Substitutions in a nanobody against a DUF2218 protein

The target is a DUF2218 domain-containing protein from Cyanophyceae.

Target sequence: MNHQPFSTQGSSAAFEKEALKRFRQLTALLPSRCQIYREVWGESTVLTLDFEACPTQLATVKDQAMMLLLVADHLGLAQSLLFRLGPKIEGWINFATTDS

Starting nanobody, numbered sequentially along the chain: QVQLVESGGALVQPGGSLRLSCAASGFTFRILALRWYRQAPGKEREWVAGILVVLGSISYEDSVEGRFTISRDDARNTVYLQMNSLKPEDTAVYYCTKVVLVPGGTRLVRYWGQGTQVTVSS

Structure prediction before any mutation:
């Protein structure tokens, strides 16, 4: 199980807030109404991009999913992304395994 | 066959310095990101430092910022981690990773090295 230096609680909360701010700055393409936050899925943490307040922007932002994942990974936020429209999951991206 | 080989790990005294190297071989792909992780005995692997090559961005974990410097030598296809002011809590196996885009693919792949042991005696 990978170490999770980032959490929604405790001393790492300030780091997470700053990292999410940097994520918006580095990617430069997220609508301000797109909510971003980390969630736990099983033993993994994902970065969720929720377009409930700006649903028409989802497709355009998903076209950049690889760049978004690279930035999230770079900042130590997550190693996968989840795209949502509120309760509806609209997409998911992670790194491919090196099984070949 | 793609391989990442770390070197430079050693036993050093507190306050000492080390430089880790990570050489890549068999890579025919464009490298998009470079990162160092570490894992202490009985603990989870943790992020240390990274370079996002496509944007030229460098980031460090808080406990190493100001003490560690990540860099790269494109001509040698090698990434470095300069570690200064070493502390006993830096004792760990250090792993290098590289993220590439597979030729003809639409997916990102992360490759891992085998690790190099750094021991800071107190």
């Amino acid at each position: 199980m990978n170490h999770q230096p980032f959490s929604t609680q405790g001393s790492s909360a300030a780091f997470e807030k700053e990292a999410l701010k940097r994520f918006r700055q580095l990617t430069a393409l997220l609508p301000s109404r797109c909510q971003i936050y980390r969630e736990v899925w099983g033993e993994s943490t994902v970065l969720t991009l929720d377009f409930e307040a700006c649903p028409t922007q989802l497709a355009t932002v998903k076209d950049q999913a690889m760049m978004l994942l690279l930035v999230a990974d770079h900042l130590g936020l997550a190693q996968s992304l989840l795209f949502r429209l509120g309760p509806k999951i609209e997409g998911w991206i992670n790194f491919a395994t090196t099984d070949s | 066959q793609v391989q990442l080989v770390e070197s430079g790990g050693a036993l050093v005294q507190p306050g000492g310095s080390l430089r880790l190297s990570c050489a890549a071989s068999g890579f025919t792909f464009r490298i998009l990101a470079l990162r160092w992780y570490r894992q202490a005995p009985g603990k989870e692997r943790e992020w240390v430092a990274g370079i996002l090559v496509v944007l030229g961005s460098i980031s460090y974990e808080d406990s190493v910022e100001g003490r560690f410097t990540i860099s790269r030598d494109d001509a040698r296809n090698t990434v470095y981690l300069q570690m200064n002011s070493l502390k006993p809590e830096d004792t760990a196996v250090y792993y290098c990773t590289k993220v590439v885009l597979v030729p003809g693919g639409t997916r990102l792949v992360r490759y891992w090295g085998q690790g190099t042991q750094v021991t800071v005696s107190s």

Every structure and every effect on binding described here is computed, not measured.

1. What does I51T, in the nanobody's CDR2 loop, do to the starting design? Result: Predicted affinity falls. Ile51 only grazes the target's His74, and the threonine variant cannot be placed reliably on the target, so contacts do not explain the loss. The smaller, more polar side chain may support the loop less well. The starting sequence remains the working design.

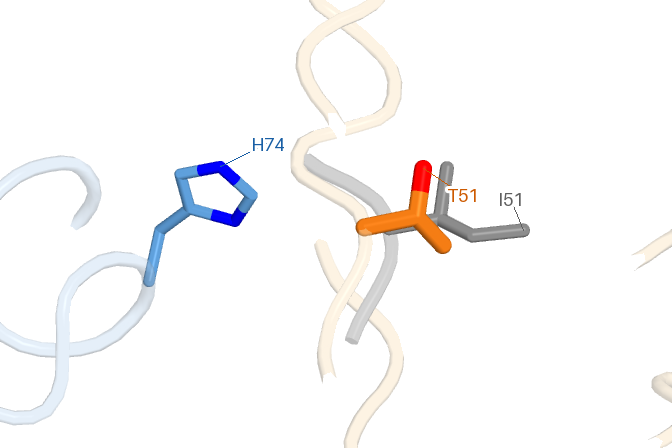
I51T beside target His74, with the old side chain in gray, the new one in orange and the target in blue. In every panel, a dashed line is a polar contact in that particular model; the text follows the consensus of the predictions, so the two can differ.

2. How do the CDR2 substitutions G50S and S57T fare together? Result: The pair is predicted to be neutral and is not kept. Ser50 gains a hydrogen bond to target His74, which glycine hardly reaches. Thr57, however, gives up serine's hydrogen bonding to that histidine and only brushes it and target Leu26. The gain and the loss may cancel.

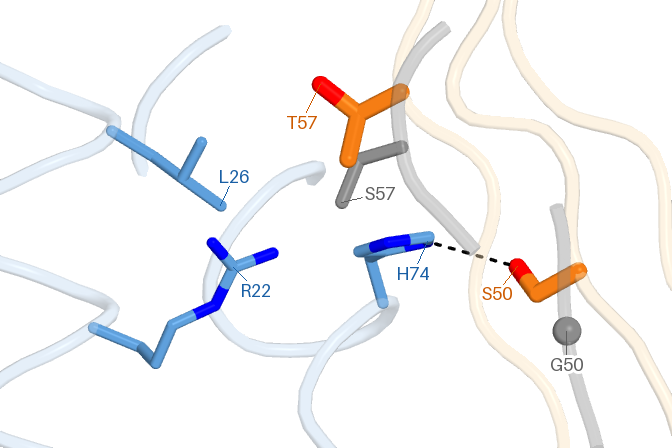
S57T and G50S with target Arg22, Leu26 and His74.

3. Does L108I, which moves a side-chain branch in CDR3, make a difference? Result: The candidate ranks lower and is set aside. Leu108 nestles among the target's Met66, Leu69, Leu70 and Phe95, while its backbone hydrogen-bonds to that of target Ala96. The isoleucine's contacts are uncertain, but branching closer to the backbone plausibly suits this hydrophobic patch less well.

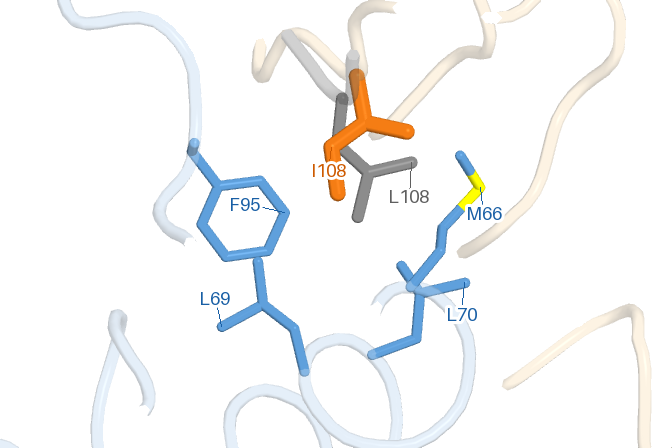
L108I with target Met66, Leu69, Leu70 and Phe95.

4. What happens when G50K puts a long, positive side chain into CDR2? Result: Predicted affinity is about the same, and Gly50 stays. Lysine lies against target His74 and hydrogen-bonds to its backbone, where glycine offers almost nothing. Yet the nanobody shifts and its Leu108 loses contact with target Leu69, which may offset the new bond.

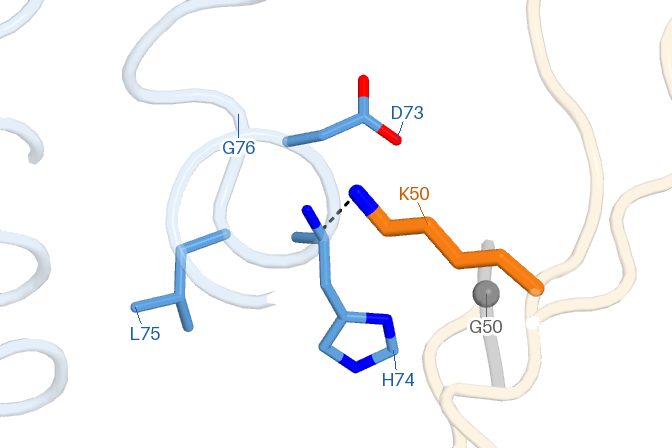
G50K with target Asp73, His74, Leu75 and Gly76.

5. How does R107N, in CDR3, compare with the working design? Result: The two rank about level, so the substitution is not adopted. Arginine and asparagine both rest against target Ala96. In this background a shorter, uncharged but still polar side chain appears to serve equally well.

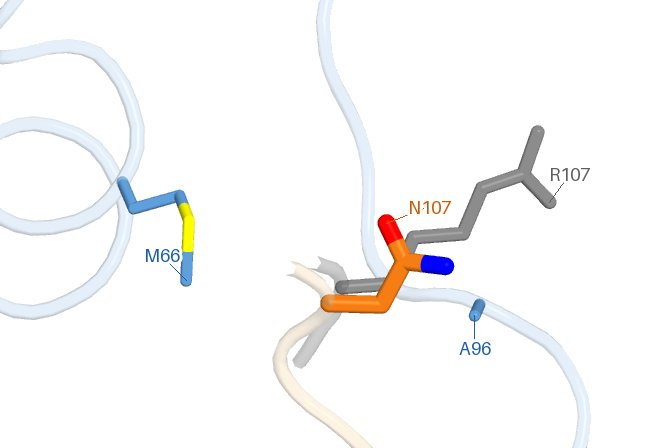
R107N with target Met66 and Ala96.

6. What follows from L52M, an exchange of hydrophobic residues in CDR2? Result: It is predicted to be deleterious, and Leu52 is retained. The leucine sits against Leu70, Val71 and His74 on a target helix, and its backbone hydrogen-bonds to His74. No dependable model of the methionine complex emerges, though a flexible, unbranched chain might fit this surface less snugly.

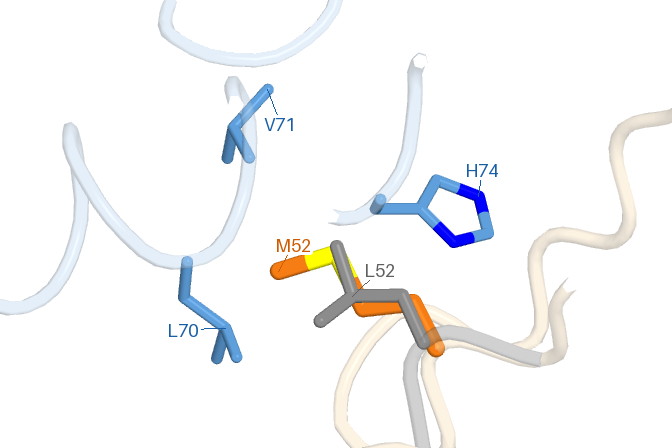
L52M with target Leu70, Val71 and His74.

7. What is the effect of S57D, which adds a negative charge to CDR2? Result: Predicted affinity rises sharply. Asp57 preserves serine's hydrogen bonding and close contact with target His74, and adds a salt bridge to target Arg22 and contact with target Leu26. The likely advantage is that the carboxylate pairs with a nearby positive charge without letting go of the histidine. This candidate becomes the working design.

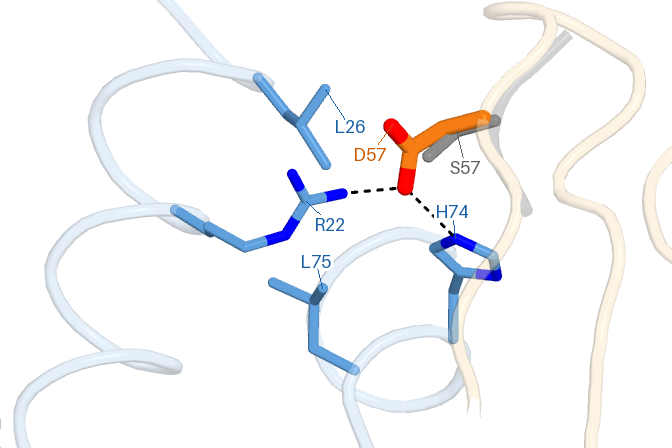
S57D with target Arg22, Leu26, His74 and Leu75.

8. Where does a candidate with L52W and S59T, both in CDR2, rank? Result: It ranks far lower and is dropped. Trp52 meets the same target residues as leucine (Leu70, Val71 and His74) and adds a hydrogen bond from its own backbone to His74. Thr59 keeps serine's contact with that histidine and bonds to the histidine's backbone. The nanobody also shifts, bringing its Arg35 and Tyr37 into new contacts with target Asp73, and its Trp47 against target Leu75. Meanwhile Arg35 loses its bond to the His74 backbone, and binder Val54 and Leu55 part from target Met67 and Leu26, respectively. The bulky indole may force this rearrangement, but neither substitution is tested alone.

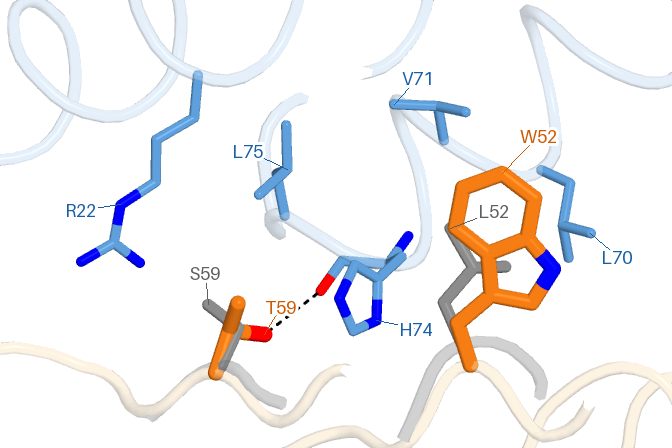
L52W and S59T with target Arg22, Leu70, Val71, His74 and Leu75.

9. What if L108G removes a CDR3 side chain altogether? Result: The candidate is inferior by the score, so Leu108 stays. Glycine maintains the backbone hydrogen bond with target Ala96 but leaves the patch of Met66, Leu69, Leu70 and Phe95 without its leucine partner. The nanobody resettles: its Leu101 leaves target Met66 and its Arg107 moves there from the target's Phe95 backbone. New hydrogen bonds from binder Ser59 and Arg110 apparently cannot replace the lost hydrophobic burial.

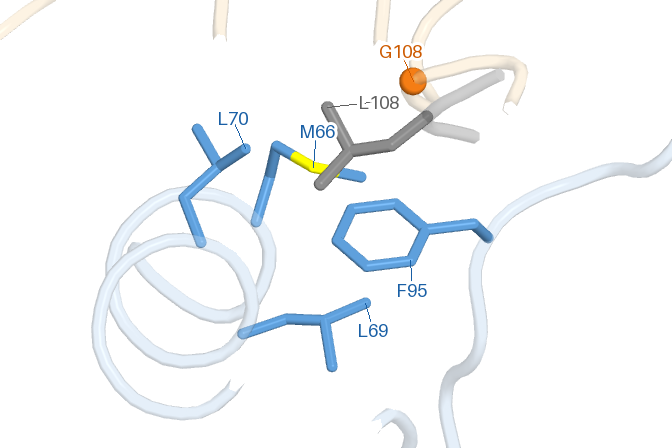
L108G with target Met66, Leu69, Leu70 and Phe95.

10. How does the design respond to V54A in CDR2 with L108T in CDR3? Result: Predicted affinity falls steeply, and neither is kept. In the working design, Val54 touches target Met67 and Leu108 occupies the hydrophobic patch. The candidate's binding geometry is too uncertain to interpret. Both substitutions remove nonpolar surface, a plausible cause, although their shares cannot be separated.

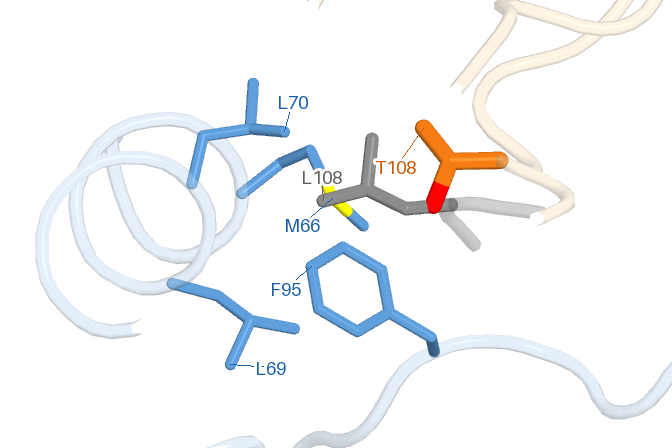
L108T with target Met66, Leu69, Leu70 and Phe95.

11. Does F29R, replacing an aromatic residue in CDR1 with a charged one, change the ranking? Result: The candidate ranks higher. Neither Phe29 nor Arg29 makes a consistent contact with the target, so the modelled interface offers no direct explanation. An effect on loop shape or longer-range electrostatics is possible. Arg29 joins Asp57 in the working design.

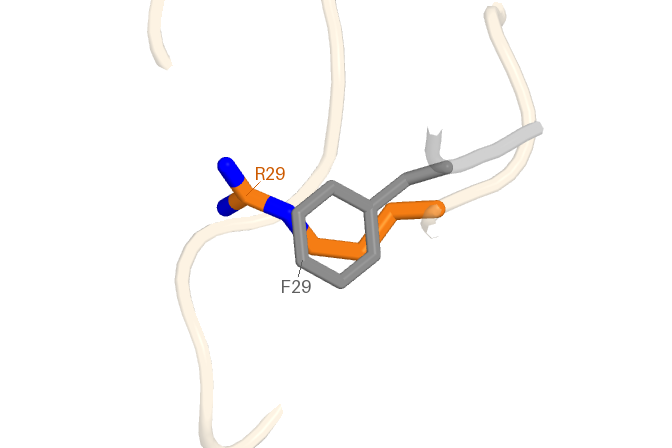
F29R, with no target residue near enough to be drawn.

12. What comes of shortening side chains with L32A in CDR1 and V109A in CDR3? Result: The combination is predicted to be strongly deleterious and is discarded. Ala32 still reaches target Leu70, though it has less surface to offer than leucine. Val109 lies against target Ala96 and Thr98, whereas Ala109 only skims them and Phe95. Looser packing at either site, or both, could account for the loss.

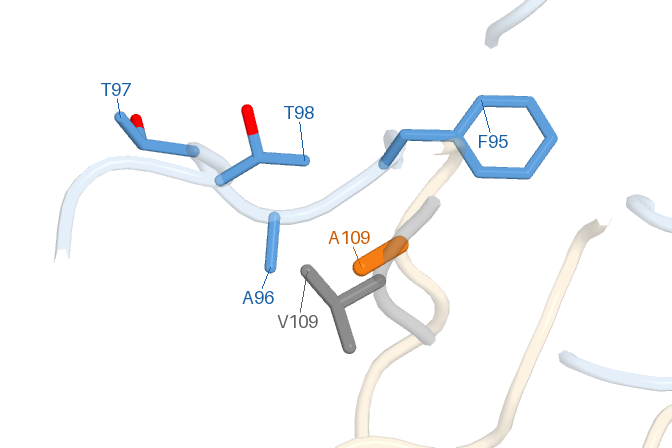
V109A with target Phe95, Ala96, Thr97 and Thr98.

13. How does R35F, in CDR1, affect predicted affinity? Result: It falls a long way, and Arg35 remains. The arginine forms a salt bridge with target Asp73 and hydrogen-bonds to the backbone of both Asp73 and His74. Phenylalanine touches the same residues but can make none of these bonds. This end of the target helix seems to call for a positive hydrogen-bond donor, which bulk alone cannot replace.

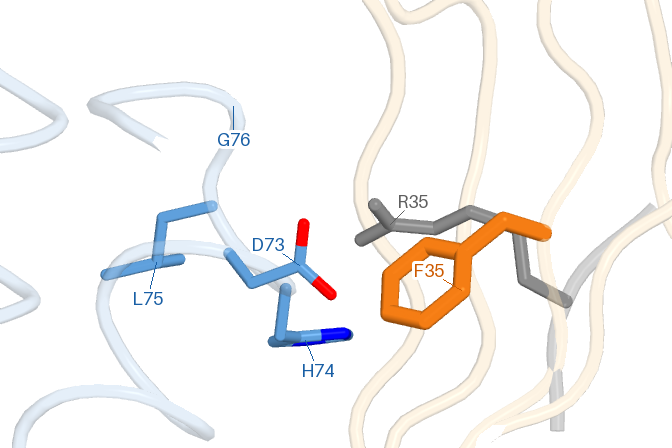
R35F with target Asp73, His74, Leu75 and Gly76.

14. What do R107P and V109T do together in CDR3? Result: The candidate is far inferior by the score and goes no further. In the current working design, Arg107 hydrogen-bonds to target Asn94 and the backbone of Phe95, and leans on Ala96. Proline trades all of this for contact with target Met66, while Thr109 keeps only a faint version of valine's contact with target Ala96 and Thr98. New contacts with those two residues from binder Thr106 and Arg110 do not appear to compensate. Proline may also constrain the loop unfavorably.

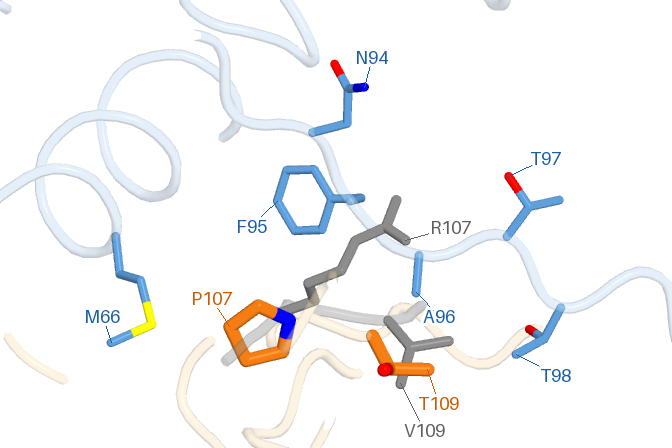
V109T and R107P with target Met66 and Asn94 through Thr98.

15. And what of R107L with V109I, making both positions hydrophobic? Result: This candidate ranks lower, leaving the working design unchanged. Ile109 preserves valine's contacts with target Ala96 and Thr98. Leu107 still meets Ala96 but lacks the hydrogen bonds to target Asn94 and Phe95. Their loss is a reasonable explanation, though a cost from the larger isoleucine cannot be excluded.

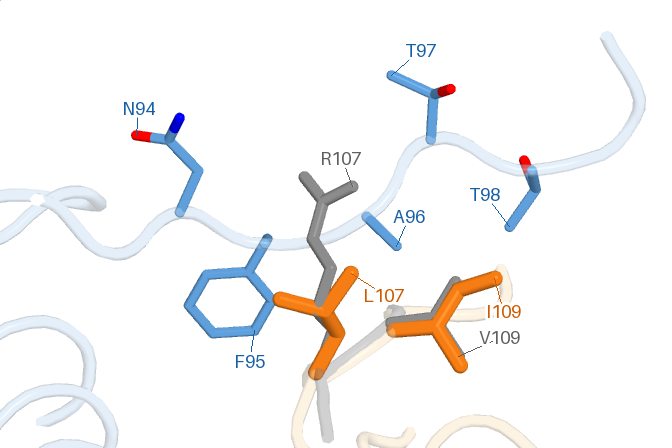
V109I and R107L with target Asn94 through Thr98.

16. How does the charge reversal R107E fare alongside V109I? Result: Predicted affinity falls, and the pair is not carried forward. Glu107 loses arginine's bonds to target Asn94 and Phe95 and has only glancing contact with Met66 and Ala96. Ile109 holds target Ala96 but no longer Thr98. Since asparagine at 107 is neutral in the earlier background, that position may prefer a hydrogen-bond donor, but V109I is never tested alone.

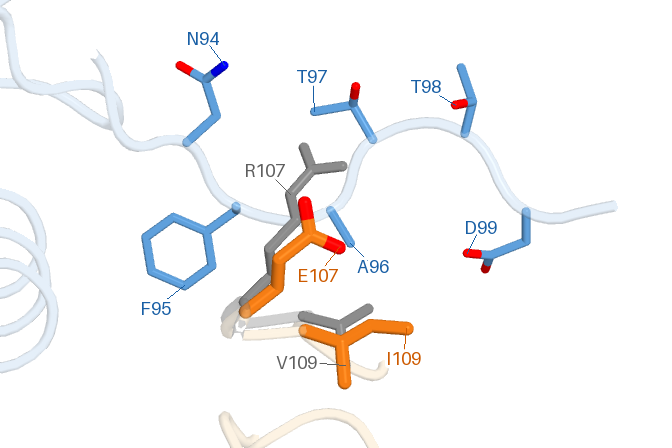
V109I and R107E with target Asn94 through Asp99.

17. What is the outcome of S59T in CDR2 with V102N in CDR3? Result: The candidate is superior by the score, and both substitutions are kept. Thr59 retains serine's contact with target His74 and adds a hydrogen bond to its backbone. Position 102 stays peripheral, brushing target Asp99 instead of Ala96. Elsewhere, Asp99 gains a salt bridge with binder Arg29, a hydrogen bond with binder Tyr111 and contact with binder Pro103. These gains may outweigh the contacts that binder Leu108 and Val109 lose with target Met66 and Ala96, respectively. Neither substitution can take sole credit, although the presence of Thr59 here suggests that Trp52 is the greater burden in candidate 8.

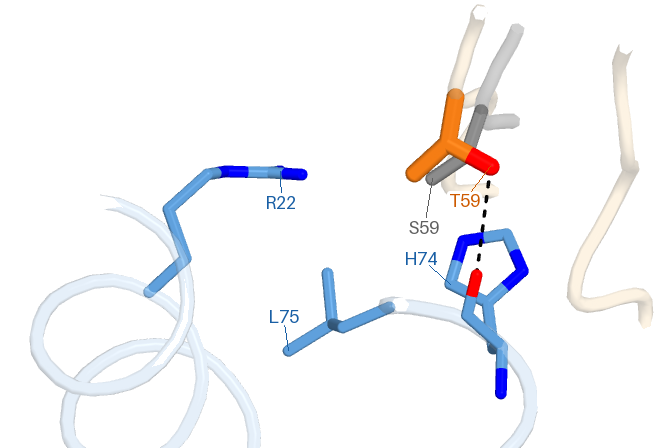
S59T with target Arg22, His74 and Leu75.

The best design overall is candidate 17, which carries F29R, S57D, S59T and V102N. It ranks far higher than the start, and its interface is predicted with confidence.

Final sequence: QVQLVESGGALVQPGGSLRLSCAASGFTRRILALRWYRQAPGKEREWVAGILVVLGDITYEDSVEGRFTISRDDARNTVYLQMNSLKPEDTAVYYCTKVVLNPGGTRLVRYWGQGTQVTVSS

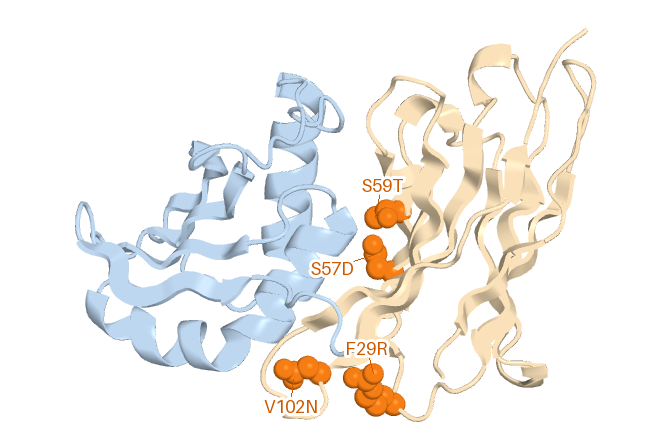
The final complex, with the target in pale blue, the nanobody in pale orange and side chains that differ from the start as orange spheres.

For this target, the predictions favor a binder that combines matched charges with closely fitted hydrophobic side chains. Around target His74, they favor aspartate at binder position 57 to pair with target Arg22, and arginine at 35 to engage target Asp73 and the adjoining backbone. Single substitutions show large effects at both positions. Binder Arg29 is also favored, as is the combination of Thr59 and Asn102, with which the interface extends to target Asp99.

On the nonpolar surface, the predictions prefer leucine at binder position 52, against target Leu70 and Val71, and at 108, against target Leu69, Leu70 and Phe95. They also support keeping binder Leu32 and Val109, though these are only changed in pairs, and a hydrogen-bond donor such as arginine at 107, facing target Asn94 and Phe95. The changes to avoid, by these models, are shrinking or reshaping the fitted leucines, even conservatively, and exchanging the hydrogen-bonding arginines for side chains that can only touch the target.